Biochemist: A tryptophan sits in a loop at the binding site of our target, a MIP18 family-like domain-containing protein from unclassified Candidatus Omnitrophota.

The target sequence is MEPERTLEEKIWDALRLCYDYEIPVNIVELGLIYGFKIEELPGGWKSVEVRMTFTSPMCPMGDLIKKDVERRVATVPGVKQVSVVIAFDPPWDPTRMTEAAKLQLGLL

The starting nanobody is QVQLVESGGGLVQAGGSLRLSCAASGSISFVIAMGWYRQAPGKQRELVAAINVIGIITYADSVKGRFTISRDNAKNTVYLQMNSLKPGDTAVYYCNLKSFGSGREKDYWGQGTQVTVSS

Numbering runs sequentially along each chain. How do the two meet?

Structural biologist: The structures and binding effects here are all inferred by computation, not observed. That tryptophan is W92, and the nanobody's F30, in CDR1, rests against it and target I23, T55, M97 and L105. CDR2 lies by target P94, L107 and L108, and CDR3 by E22, P24 and L105. The starting design is our reference until a variant beats it.

Biochemist: Is V53→T + F100→S + G103→L enhancing, neutral or detrimental?

Structural biologist: Predicted to be severely detrimental, with no reliable pose. V53 covered target P94 and L107, and F100 covered P24 and L105. Polar replacements probably suit these greasy surfaces poorly.

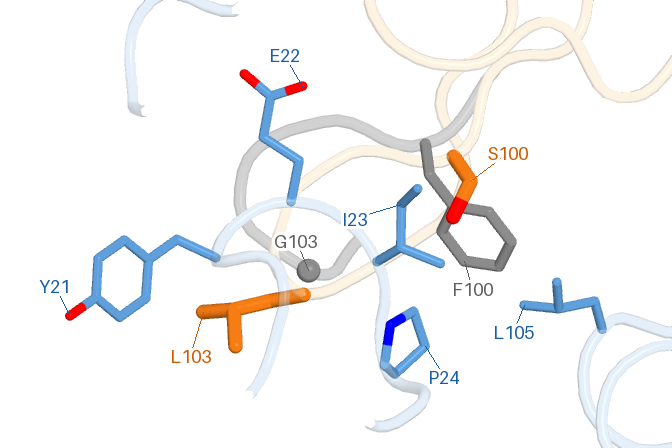
F100→S and G103→L overlaid on the reference pose near target E22, P24 and L105, with old side chains gray, new ones orange and target residues blue. Throughout, dashed lines are the polar contacts of just the one model drawn; the text counts only contacts that most of the models share.

Biochemist: Does F30→Y + I32→L + G103→Q weaken binding?

Structural biologist: Yes, greatly, in the prediction, and the pose becomes uncertain. I32 only grazed target L107. Tyrosine at 30 may push a hydroxyl into a mostly nonpolar patch, though any of the three could be responsible.

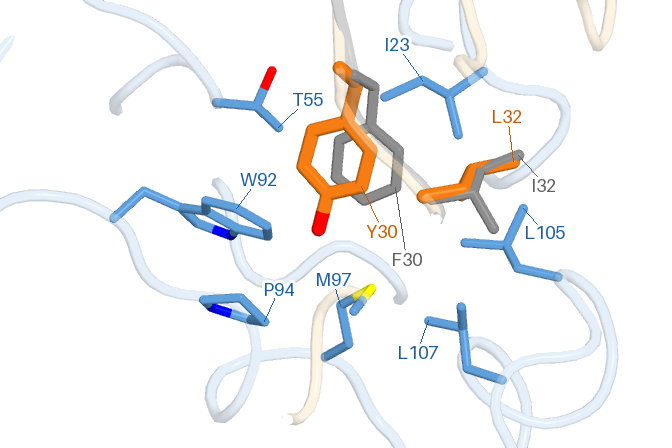
F30→Y and I32→L overlaid on the reference pose near target I23, W92 and L107.

Biochemist: What do you expect from F30→G + F100→G?

Structural biologist: Likely far poorer binding than the reference, with no dependable pose. Glycine has no side chain to replace the rings that covered target I23, W92, P24 and L105.

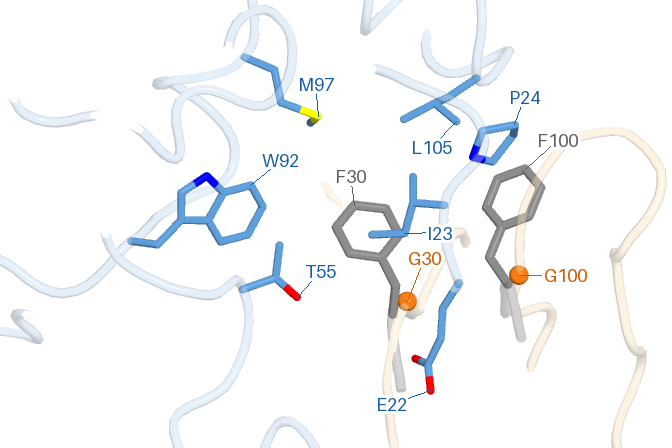
F30→G and F100→G overlaid on the reference pose near target P24, W92 and L105.

Biochemist: Does S29→G + F100→E + G103→D weaken or strengthen binding?

Structural biologist: It weakens predicted binding sharply, leaving no credible pose. The ring at 100 is gone, and two acids arrive near target E22, whose backbone hydrogen-bonded to G103. Repulsion is plausible.

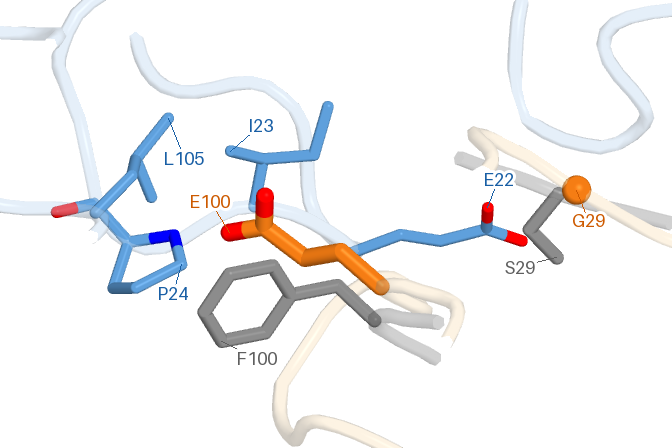
F100→E and S29→G overlaid on the reference pose near target E22 and P24.

Biochemist: How would you describe the impact of F100→Y + G101→R + G103→R?

Structural biologist: Positive, most likely, and this becomes the reference. Y100 still covers target P24 and L105, while R101 only brushes E22. R103 keeps the backbone bond to E22, adds a hydrogen bond to the D20 backbone, and lies against Y21, E22 and P24. A long, positive side chain plausibly suits this acidic loop, though the three mutations share the credit.

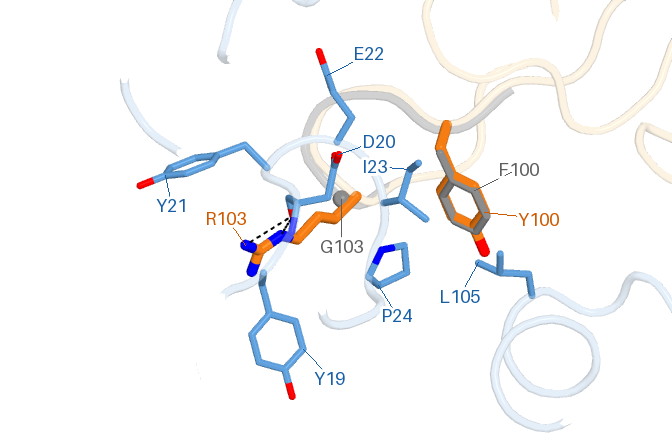
G103→R and F100→Y beside target D20, Y21, E22 and P24.

Biochemist: How does I54→L + T58→N + K106→Y stack up?

Structural biologist: Roughly level in the prediction, so the reference stays. L54 keeps target K102 and L107 and trades L108 for P94, while the nanobody's I56 also leaves L108. Positions 58 and 106 make no lasting contact either way.

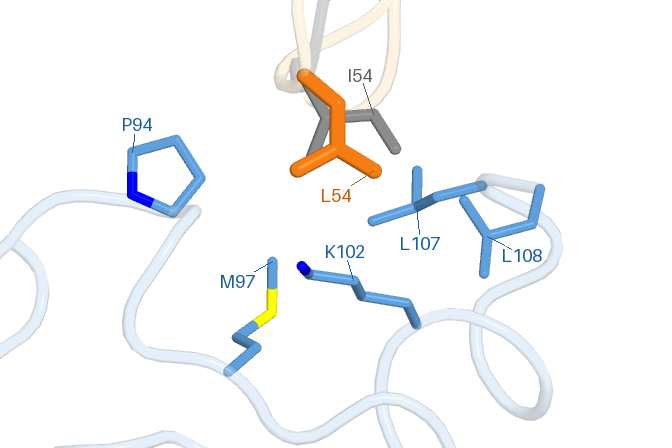
I54→L among target P94, K102, L107 and L108.

Biochemist: How would you classify S29→N + F30→W + Y100→M?

Structural biologist: Strongly detrimental, by prediction, with no trustworthy pose. Tryptophan may be too bulky beside target I23 and W92, and methionine offers P24 no flat ring.

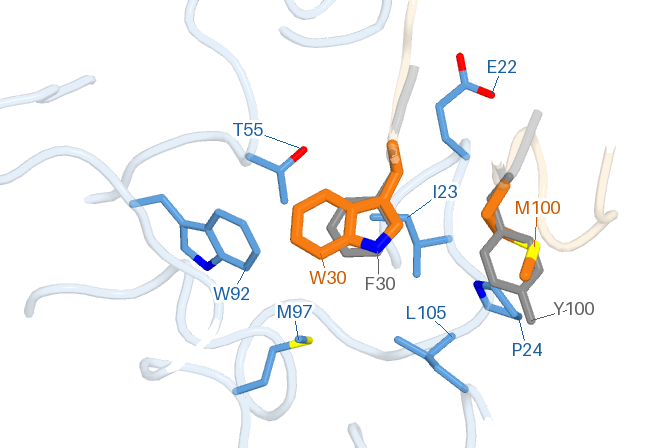
F30→W and Y100→M overlaid on the reference pose near target I23, P24 and W92.

Biochemist: Does S29→P + F30→L + R101→E weaken binding?

Structural biologist: Yes, the model says it does. L30 keeps target I23 and W92 but misses T55 and M97, suggesting it underfills the patch. P29 makes no steady contact, E101 puts an acid near target E22, and the nanobody's R103 stops packing against E22.

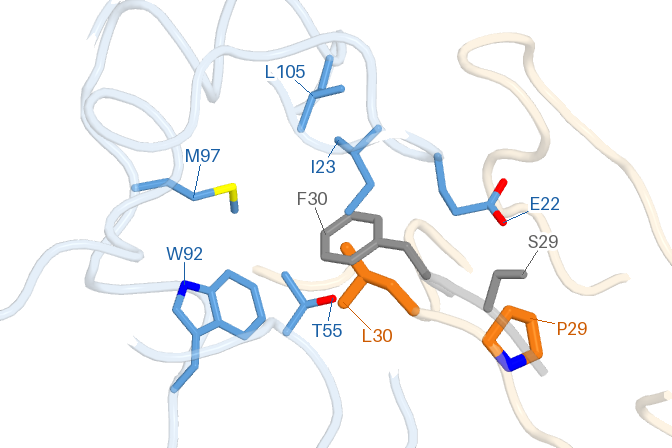
F30→L and S29→P near target E22, I23, T55 and W92.

Biochemist: What is the expected outcome of N52→Y + S102→F + R103→K?

Structural biologist: Binding is likely much impaired, and no pose is convincing. N52 hydrogen-bonded to the target's L107 backbone, and R103 to its D20 backbone. Tyrosine and lysine may not reproduce those geometries, and F102 adds bulk beside target E22.

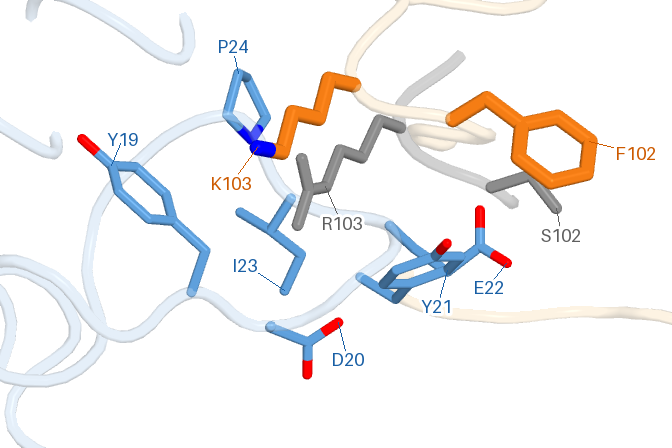
R103→K and S102→F near target D20, Y21 and E22.

Biochemist: Does I54→L + Y100→R + S102→G weaken or strengthen binding?

Structural biologist: It is predicted to weaken it greatly, with the pose unresolved. L54 was tolerated earlier, so suspicion falls on replacing the ring over target P24 and L105 with a charge, or on glycine loosening CDR3.

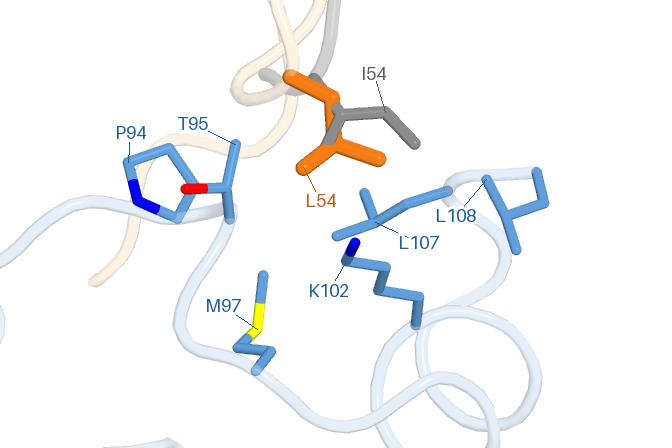
I54→L near target P94, K102 and L107.

Biochemist: What impact does S29→G + S102→R have?

Structural biologist: Positive, most likely, making it the new reference. G29 still skims target E22, and R102 keeps serine's backbone hydrogen bond to it. Packing actually thins: F30 loses target M97, I56 loses L108 and R103 loses E22. The contacts don't explain the gain, though added positive charge near the acidic loop might.

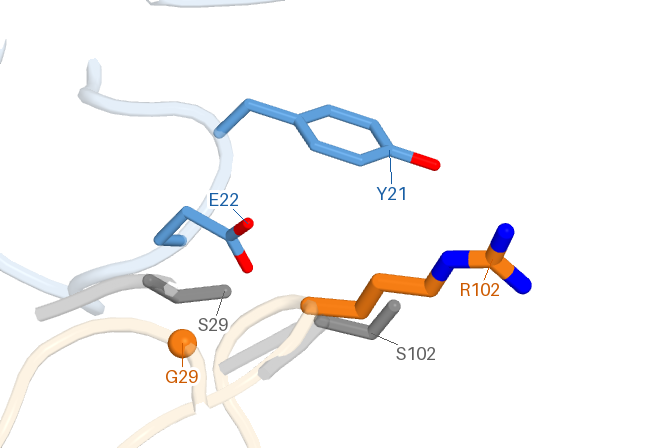
S102→R and S29→G beside target Y21 and E22.

Biochemist: Where does R101→W + R103→L stand against that?

Structural biologist: Behind it, as modelled. W101 merely grazes target E22, as arginine did. L103 packs along target Y21 through P24 and keeps the E22 backbone bond, but loses the bond to D20. Extra packing apparently cannot replace that bond and two positive charges.

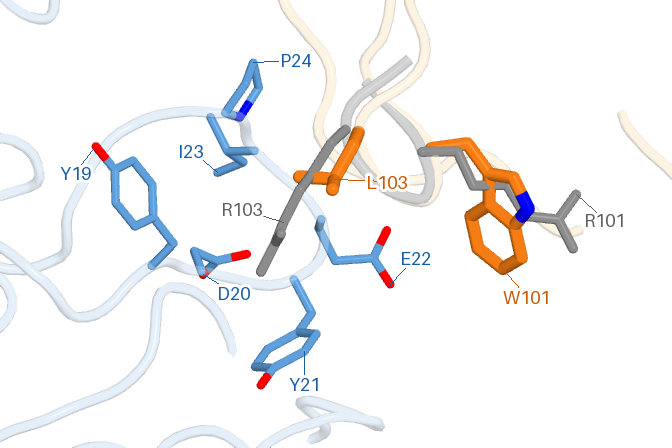
R103→L and R101→W beside target D20, Y21, E22 and P24.

Biochemist: Is Y100→D + R103→T + R104→K enhancing, neutral or detrimental?

Structural biologist: Heavily detrimental in the prediction, without a reliable pose. Aspartate replaces the ring over target P24 and L105, and threonine is probably too short to reach D20. R104 had little contact to lose.

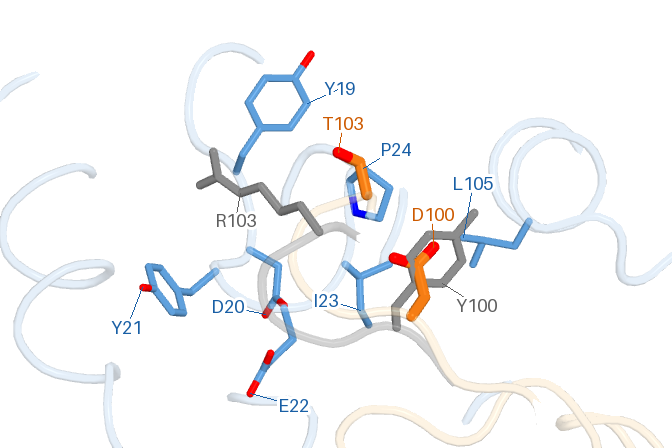
R103→T and Y100→D overlaid on the reference pose near target D20, P24 and L105.

Biochemist: Does F30→M + I54→Y weaken binding?

Structural biologist: Yes, computed binding falls steeply and the pose is uncertain. Methionine may fit target I23, T55 and W92 less snugly than a ring, or tyrosine may crowd K102 and L107.

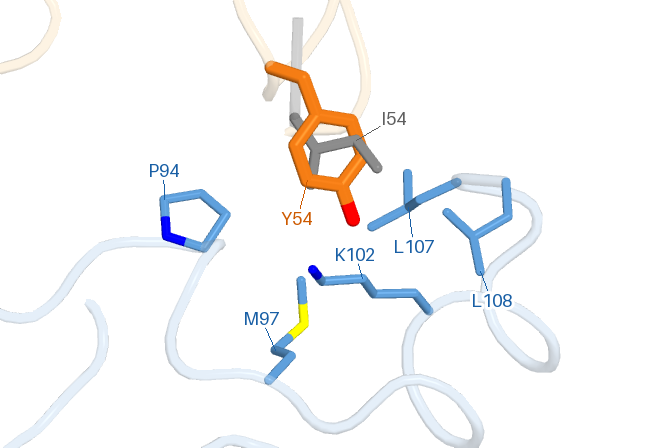
I54→Y near target K102 and L107.

Biochemist: What do you expect from G29→A + R102→I + R103→G?

Structural biologist: Likely much weaker binding than the reference. Both backbone bonds to target E22 survive, A29 packs against it, and R101 gains a salt bridge to it. But G103 gives up target D20, Y21 and P24, and losing two arginines seems to outweigh the gains.

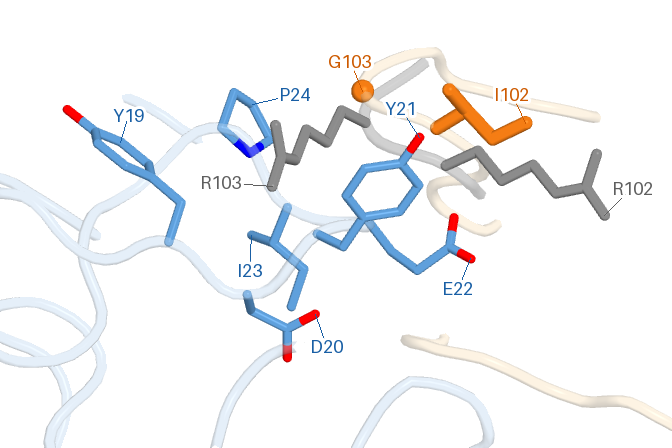
R103→G and R102→I beside target D20, Y21, E22 and P24.

Biochemist: Does I32→F + R101→L + R102→S weaken or strengthen binding?

Structural biologist: It weakens predicted binding greatly. F32 now packs against target L107, but F30 loses target T55. Positions 101 and 102 touch target E22 as before, so lost charge or a nudged CDR1 may be the cause.

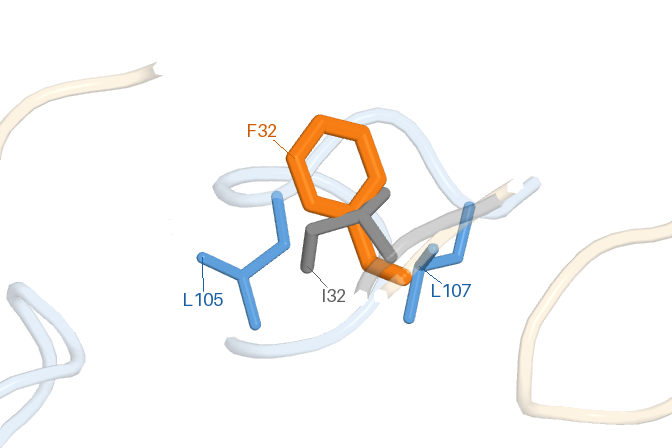
I32→F beside target L105 and L107.

Biochemist: How would you describe the impact of A33→R + I54→L + D107→E?

Structural biologist: Positive, most likely, so it becomes the reference. L54 adds target P94 to K102 and L107, while the nanobody's positions 33 and 107 make no steady contact before or after. L54 also appeared in a level variant, so the contacts alone don't explain the gain.

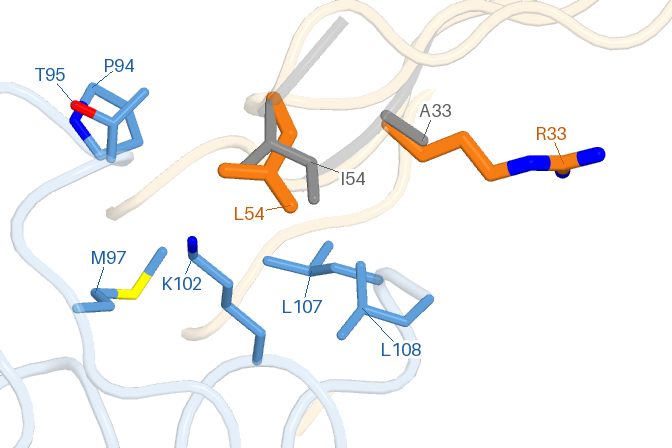
I54→L and A33→R, with target P94, K102 and L107.

Biochemist: Which design is best overall?

Structural biologist: That one, with a confident modelled interface and predicted binding far above the start. It carries S29→G + A33→R + I54→L + F100→Y + G101→R + S102→R + G103→R + D107→E.

Its sequence is QVQLVESGGGLVQAGGSLRLSCAASGSIGFVIRMGWYRQAPGKQRELVAAINVLGIITYADSVKGRFTISRDNAKNTVYLQMNSLKPGDTAVYYCNLKSYRRRREKEYWGQGTQVTVSS

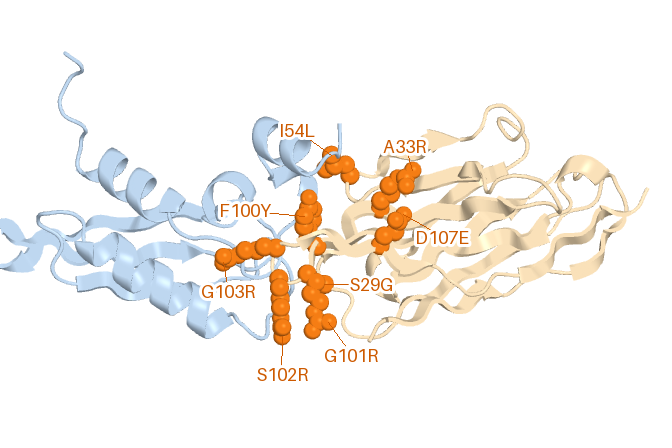
The whole final complex, target pale blue and nanobody pale orange, with side chains that differ from the start as orange spheres.

Biochemist: So what does this target want from a binder?

Structural biologist: The predictions favor two aromatic anchors: F30 against target I23, T55 and W92, and tyrosine or phenylalanine at 100 over P24 and L105. In CDR2 they favor N52 bonding to the target's L107 backbone, with aliphatic residues at 53 and 54 covering P94 and L107. Along the acidic loop they favor arginines at 101 to 103. In the final model, R103 bonds to the backbone of target D20 and E22, and R102 bonds to E22 and Y21, also packing against that ring.

They disfavor replacing F30, losing the ring at 100, and trading those arginines for acidic or uncharged residues. Mutations always came in groups, so each single-position preference remains an inference.